Designing a minibinder against Salinarimonas MutT

The target was the DNA mismatch repair protein MutT from Salinarimonas.

Target sequence: MNDEPRKQFGALPFRVDDEGRIEVMLVTSRETRRWVIPKGWPIRKLRPDETAAREAYEEAGLAGDISRDPYGVFTYDKRLKSRSFVPCTVDVFLMRVEKEQKRWPERDERERRWFDPQTAAELVDEPELSDLIAELPERLAARTGRLAKAVSGRG

Starting binder sequence: QRKNMDYDEIDDFEYELNMVETVEDIKEFFKSLGFSDEKIEELAELWEKDPAEAKILFRKVLKE

Predicted structure:
């Protein structure tokens, strides 16, 4: 059996409310009901970012702007009924959510819910994913600061 | 003869489908599950044309 981790792509969906507070969306895993982000295997003919956006649609009913570059990466062991587990790496793409569909492919299989980043970080099982979620407010603020500096500098 | 799959079995099939690279392999996969040749051709054509939509359909068909 190949021991190399298998690649997946996932979306970290977020929104910013009227008061500037950041929320992230998690979905439940199927049988165990653990909170995770939307993610899945590469989809043929789609880029990694497009795959992540598609998984956000399929698992959580989301549409919005997904980044072309990864926000971060985490690893986990995916348990399969036919095997012990498969080590996976997940490239994570930020998705600013613009629309939440009322009907979507996995609506009957998963819950979706908005959380503040600290709470979401506490709910996920994977330490690296927890860190990526907890860091989101600072990293978004740094991006906003860089954009503001570039605009004021005529840059 | 169709096979009903529970949630954990769908994860296994999605993993195996991720390993499929050719139309011949996808046809052989569905043949092993007992689908008719006509249905297999339909599924394979969708997989080749629109893999993202094929994934949705496969989940639905395999859950039934």
């Amino acid at each position: 059996m190949n021991d190399e981790p298998r690649k997946q792509f996932g979306a970290l969906p977020f929104r910013v409310d009227d008061e500037g507070r950041i929320e992230v969306m998690l979905v439940t895993s199927r049988e165990t009901r653990r909170w995770v982000i939307p993610k899945g295997w590469p989809i043929r003919k789609l880029r990694p970012d497009e795959t992540a956006a598609r998984e956000a649609y399929e698992e959580a009913g989301l549409a919005g702007d997904i980044s072309r570059d990864p926000y971060g990466v985490f690893t986990y062991d995916k348990r399969l009924k036919s095997r012990s587990f498969v080590p996976c790496t997940v490239d994570v793409f930020l998705m600013r959510v613009e629309k939440e569909q009322k009907r979507w492919p996995e609506r009957d299989e998963r819950e979706r819910r908005w959380f503040d980043p600290q709470t979401a970080a506490e709910l996920v099982d994977e330490p690296e994913l927890s860190d990526l979620i907890a860091e989101l407010p600072e990293r978004l603020a740094a991006r906003t600061g860089r954009l503001a500096k570039a605009v004021s500098g005529r840059g | 003869q169709r096979k009903n799959m529970d949630y954990d079995e769908i994860d296994d099939f999605e993993y195996e489908l991720n390993m499929v690279e050719t139309v011949e392999d996808i046809k052989e996969f569905f043949k092993s599950l007992g689908f008719s040749d006509e249905k297999i051709e339909e599924l394979a054509e969708l997989w080749e044309k629109d893999p993202a939509e094929a994934k949705i359909l496969f989940r639905k068909v395999l859950k039934e």

Every structure and ranking here is a computed prediction, with no binding measurement behind it.

The first variant, Asp8Trp/Asp12Glu/Tyr15Phe/Arg59Asp, ranked about level with the start, which remained the working design. Trp8 gained a hydrogen bond to the target's Glu31, Glu12 reached target Ser82, and Phe15 still lay against target Trp41, Leu80 and Val86. Asp59, however, gave up arginine's salt bridges to the target's Glu106 and Glu109 and put a negative charge near Glu106. Gains and losses may have cancelled.

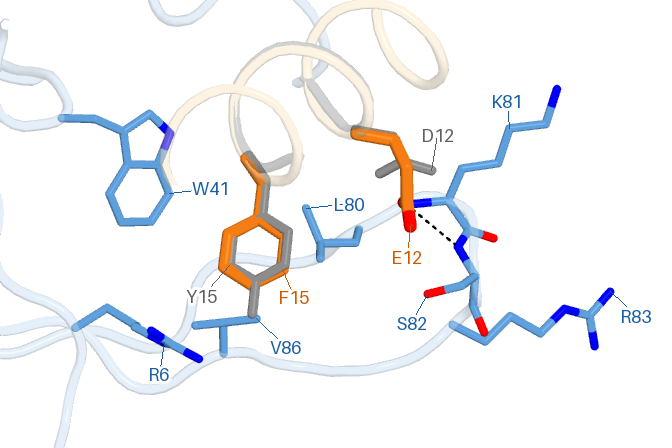
Tyr15Phe and Asp12Glu near target Trp41, Leu80 and Lys81, with old side chains gray, new ones orange and target residues blue. Throughout, dashed lines are the polar contacts of just the one model drawn; some don't hold up in repeat predictions, and the text doesn't count them.

Glu9Asp/Glu14Ala/Glu48Asp/Arg59Met ranked far lower and could not be placed reliably on the target. Alanine and methionine carry no charge, so they could not keep Glu14's salt bridge to target Arg30 or Arg59's to the target's glutamates. Losing these together may have been too costly.

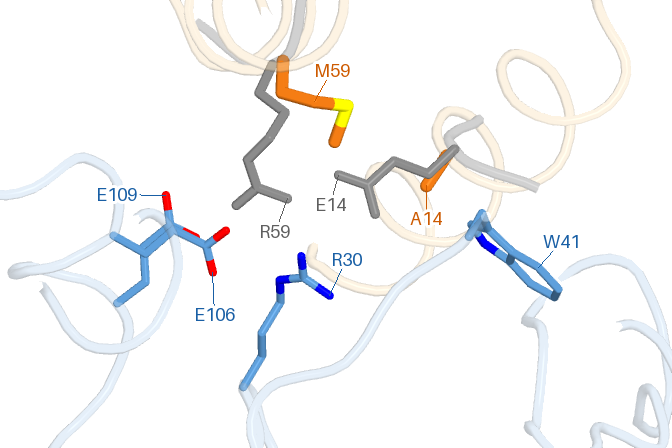
Arg59Met and Glu14Ala laid onto the earlier pose, near target Arg30, Glu106 and Glu109.

With Tyr7Phe/Tyr15Lys/Arg59Glu, the ranking fell steeply, and the binder's position became uncertain. Tyr7 had rested on the target's Arg30, Glu31 and Glu109, and phenylalanine kept its ring. The other edits were harsher, bringing a charge to Tyr15's largely hydrophobic contact site and an acid to the target's acidic patch.

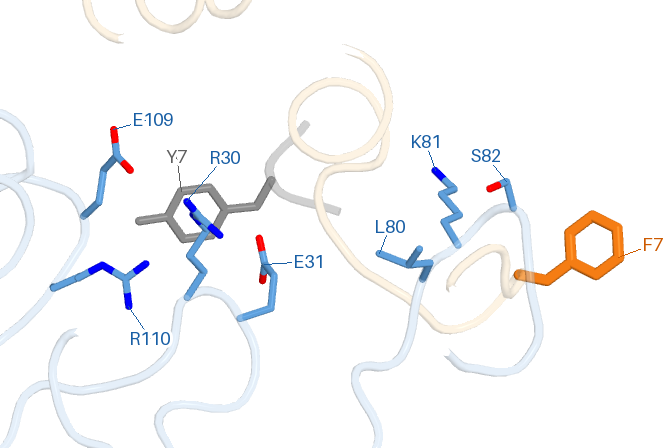
Tyr7Phe laid onto the earlier pose, near target Arg30, Glu31 and Glu109.

Glu9Pro/Pro51Val/Glu53Asn left the ranking essentially unchanged and was not kept. Salt bridges to the target's Lys81 and Arg54 disappeared, and Val51 only grazed target Arg44. The binder shifted, losing its Tyr7 contacts while its Lys3 found target Asp77 and Phe85 and its Met5 backbone bonded to target Arg79. These new contacts perhaps made up the difference.

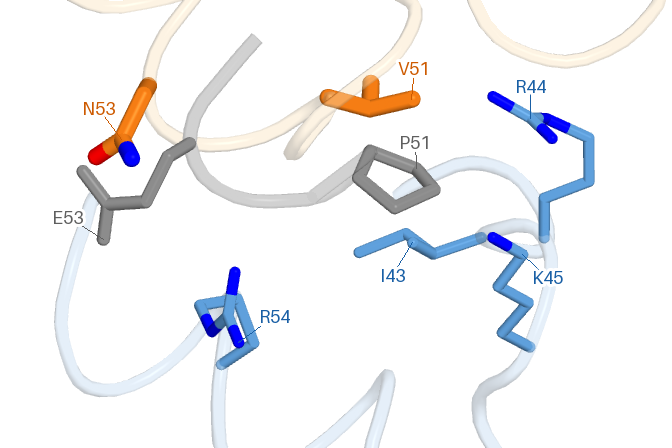
Pro51Val and Glu53Asn near target Arg44, Lys45 and Arg54.

Glu9Arg/Lys49Phe/Glu53Gln/Lys55Asp ranked lower, without a dependable pose. The binder's Glu9 had paired with target Lys81, and its Lys55 with target Glu55 and Glu58. Reversing both charges would be expected to turn attraction into repulsion, while Gln53 also removed the charge facing target Arg54.

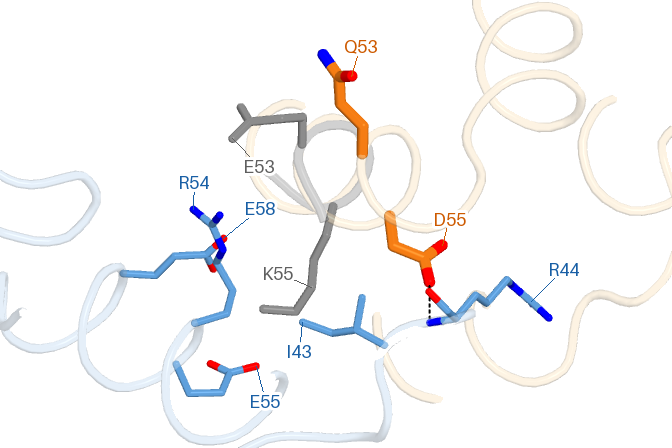
Lys55Asp and Glu53Gln near target Arg54, Glu55 and Glu58.

A large drop in rank followed Asp6Ser/Asp8Asn/Ala52Lys/Arg59Ala, which had no well-defined placement. The edits removed two acids beside the target's Lys81, put a long positive side chain where Ala52 had touched target Arg54, and cut Arg59 back to a methyl group. Any of these could have contributed.

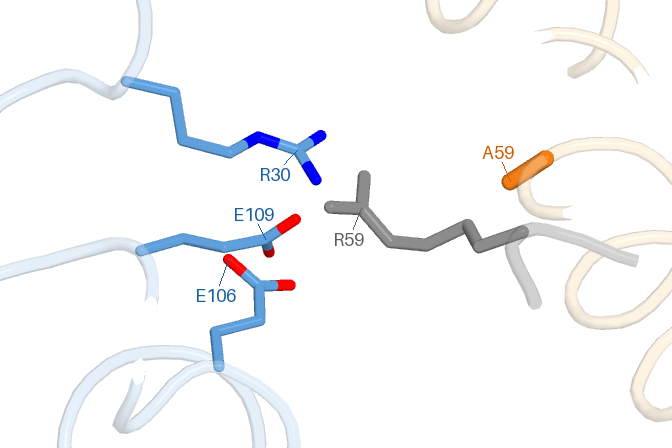
Arg59Ala near target Arg30, Glu106 and Glu109.

Asp12Glu/Glu21Lys/Lys55Arg ranked higher and became the working design. Arg55, in the binder's fourth helix, kept the salt bridges to target Glu55 and Glu58 and added packing against target Ile43, plausibly through its broader head group. Glu12 preserved aspartate's contacts with target Leu80 and Lys81, and Lys21 made no lasting contact. The binder's Asp11 now hydrogen bonded to target Trp41, although both it and Glu14 lost their bridges to target Arg30. No edit could be credited alone.

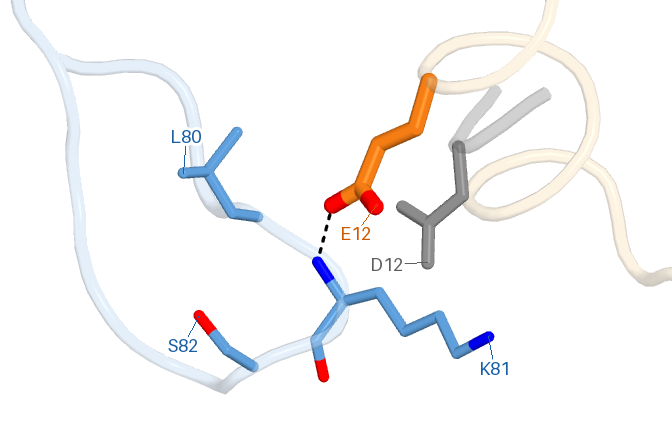
Asp12Glu beside target Leu80, Lys81 and Ser82.

Glu12Asp/Glu53Asp/Arg55Lys came out far lower, with an unresolved pose. It undid two of the previous edits and shortened the acid that had paired with target Arg54. Every charge was conserved, which suggested that side-chain reach and shape mattered too.

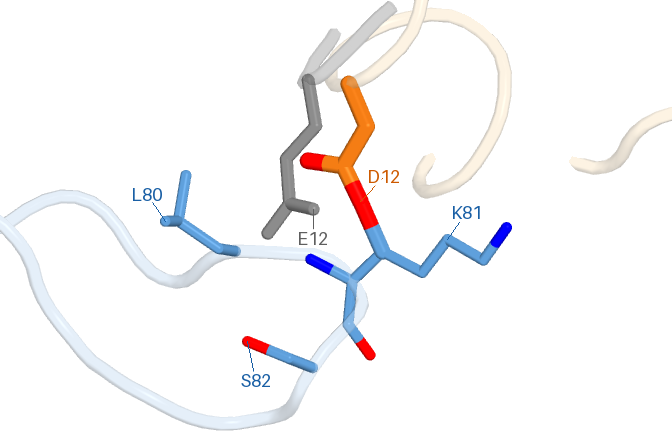
Glu12Asp beside target Leu80, Lys81 and Ser82.

Tyr7Met/Arg55Met/Lys63Arg also ranked much lower, and no trustworthy complex emerged. Met55 might still have packed on target Ile43, but it could not pair with the neighboring glutamates. Met7 lacked the ring that had lain against target Arg30 and Glu31, whereas Arg63 retained the charge facing target Glu109.

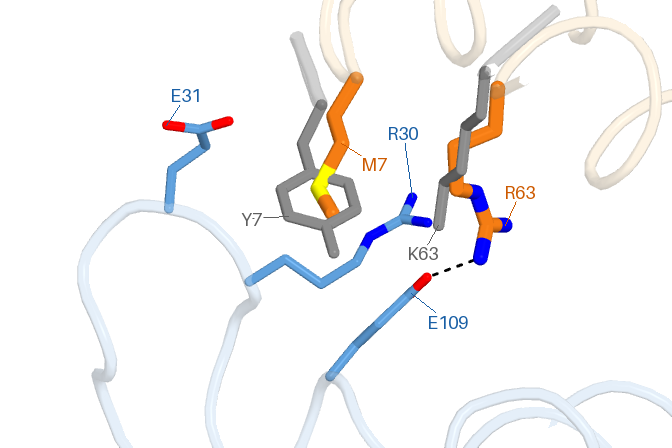
Tyr7Met and Lys63Arg near target Arg30, Glu31 and Glu109.

For Glu14Pro/Asn18Thr/Pro51Phe/Ala52Pro, the ranking dropped sharply and the docking was uncertain. Proline lacks a backbone hydrogen-bond donor, so it may have distorted the binder's first helix at position 14. Phe51 added considerable bulk where a compact proline had met the target's Arg44 and Lys45.

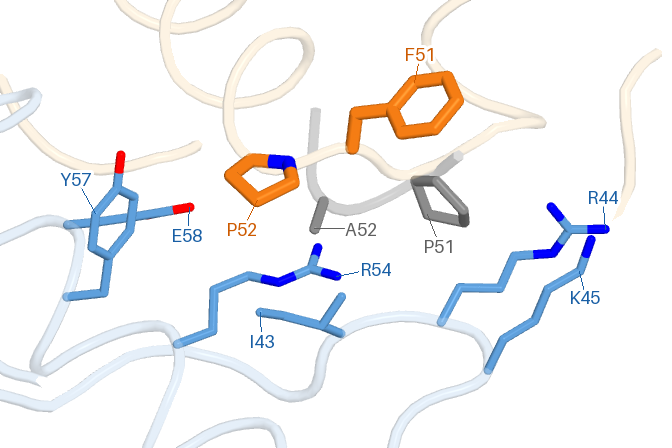
Ala52Pro and Pro51Phe near target Arg44, Lys45 and Arg54.

Lys3Met/Tyr7Arg/Glu12Ile/Glu14Gln landed far below the working design, lacking a convincing pose. Arg7 brought a positive charge close to target Arg30, and Ile12 had no side-chain group able to replace glutamate's hydrogen bond to the target's Lys81 backbone. These seemed the likelier causes, since Lys3 and Glu14 had made little contact.

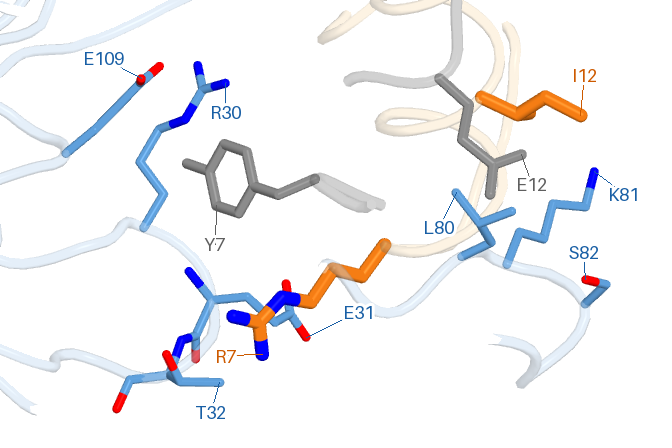
Glu12Ile and Tyr7Arg laid onto the earlier pose, near target Arg30, Glu31 and Lys81.

Glu12Leu/Tyr15Phe/Asn18Ile ranked far lower as well, and its placement was unclear. It stripped polar groups from side chains along the first helix that had met the target's Lys81, Arg6, Trp41 and Pro42. Phe15 had been tolerated in the first variant, so suspicion fell more on Leu12 and Ile18.

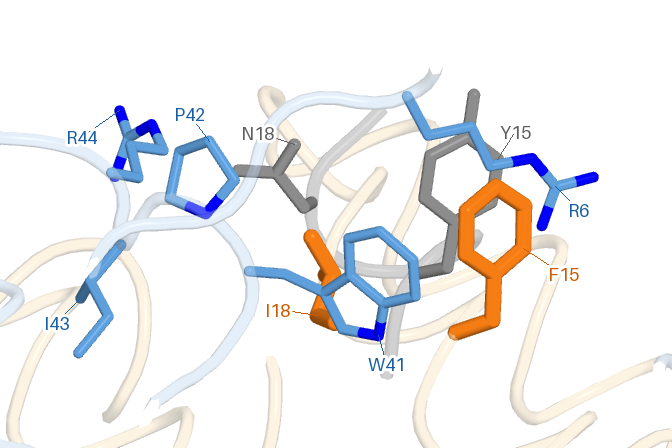
Tyr15Phe and Asn18Ile laid onto the earlier pose, near target Arg6, Trp41 and Pro42.

Glu16Gln/Asn18Ser/Val23Thr/Ile56Val ranked far higher and was carried forward as the working design. Ser18 still touched target Pro42, while Val56 kept its contact with target Glu58 and added Pro105. Gln16 and Thr23 had no stable target partners. Elsewhere, the binder's Glu12 left target Leu80 and Lys81 for a salt bridge with Arg6, and its Ala52 gained packing on target Ile43. The smaller side chains may have let the helices settle better, though none was tested alone.

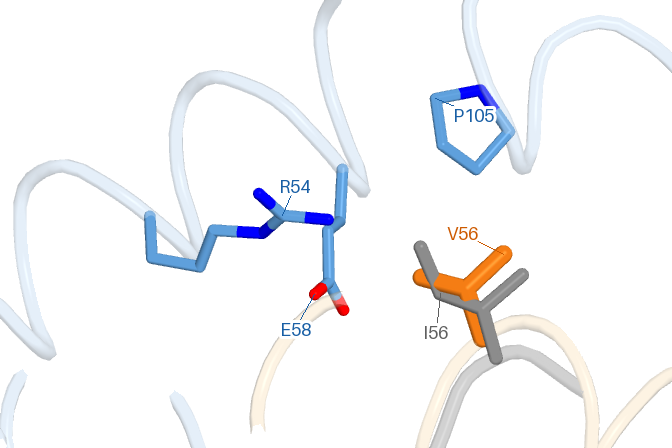
Ile56Val near target Arg54, Glu58 and Pro105.

Glu12Asp/Tyr15Phe/Arg55Pro sent the ranking far lower and gave no reliable pose. Pro55 removed the side chain that had engaged target Ile43, Glu55 and Glu58, and probably strained the fourth helix. The shorter Asp12 may also have fallen short of target Arg6.

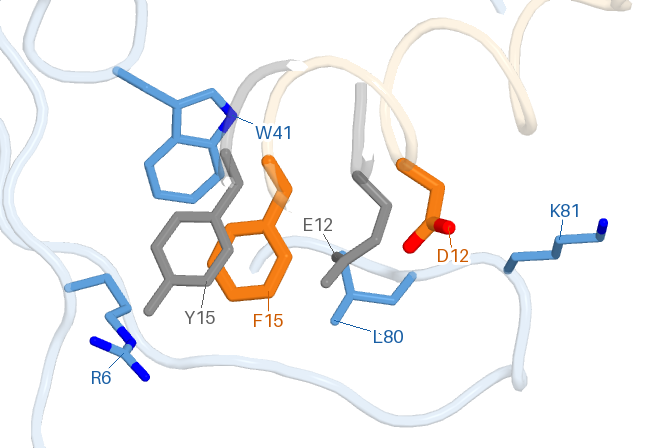
Tyr15Phe and Glu12Asp near target Arg6 and Trp41.

Ile26Leu/Glu28Lys/Leu57Tyr ranked higher and took over as the working design. None of these positions, in the second and fourth helices, held a steady contact with the target before or after. The contacts therefore did not explain the gain, which may have come from within the binder's own fold.

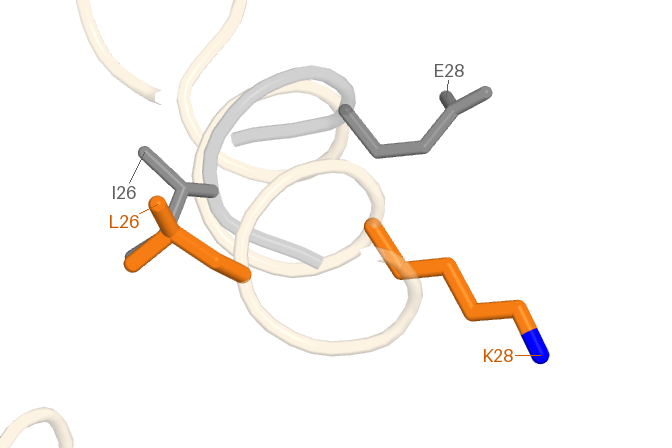
Ile26Leu and Glu28Lys, with no target residue close enough to be drawn.

Glu9Tyr/Tyr15Gly/Arg59Glu ranked much lower, with no settled position on the target. Tyr9 could not keep the salt bridge to target Lys81, and Gly15 removed the ring lying on target Arg6 and Trp41. Glu59 put an acid where arginine had by then been pairing with target Glu58 and Glu106.

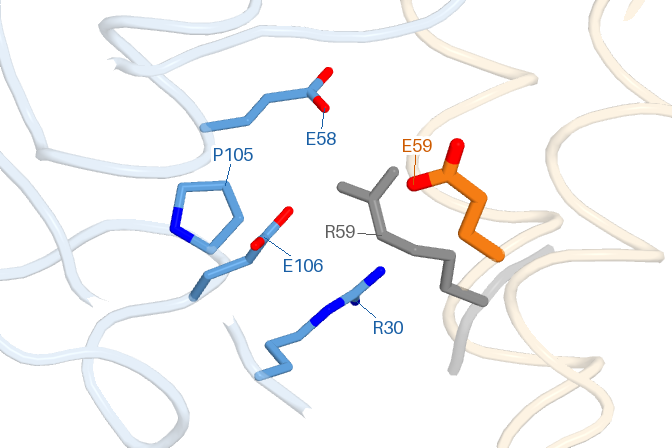
Arg59Glu laid onto the earlier pose, near target Arg30, Glu58 and Glu106.

The best design overall carried Asp12Glu/Glu21Lys/Lys55Arg, Glu16Gln/Asn18Ser/Val23Thr/Ile56Val and Ile26Leu/Glu28Lys/Leu57Tyr. It ranked far higher than the start, and its interface was predicted with confidence.

Final binder sequence: QRKNMDYDEIDEFEYQLSMVKTTEDLKKFFKSLGFSDEKIEELAELWEKDPAEARVYFRKVLKE

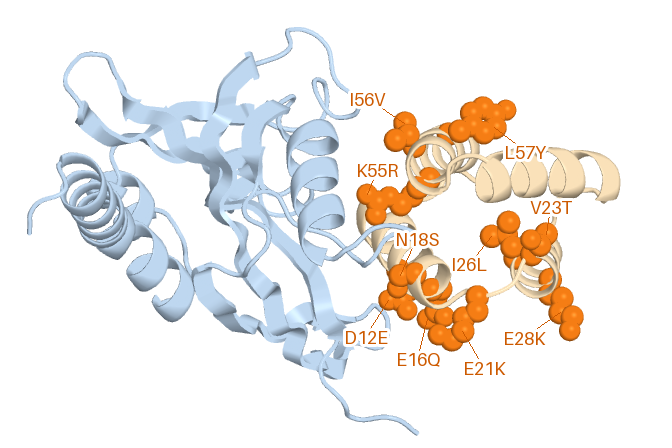
The final complex, with the target pale blue, the binder pale orange and side chains that differ from the start as orange spheres.

For this target, the predictions favored acids in and just before the binder's first helix: Asp6 and Glu9 for target Lys81, Asp11 for target Lys78 and Trp41, and Glu12 for target Arg6. They also favored aromatic rings at position 7, against target Arg30 and Glu31, and at position 15, against target Arg6 and Trp41.

In the fourth helix, they favored positive side chains facing the target's glutamates: Arg55 for Glu55 and Glu58, Arg59 for Glu58 and Glu106, and Lys63 for Glu109. Binder Glu53 supplied the opposite charge for target Arg54. Compact residues suited the close approaches, with Ser18, Pro51 and Ala52 along the target's loop from Pro42 to Lys45, and Val56 beside target Pro105.

The predictions argued against losing the positive charge at binder position 55, the ring at 7 or 15, or the acid at 12, and against prolines in the middle of helices. Removing several salt bridges at once usually ranked lower, though individual bridges were dispensable when new contacts appeared. Because edits always came in groups, these preferences remain inferences about each position.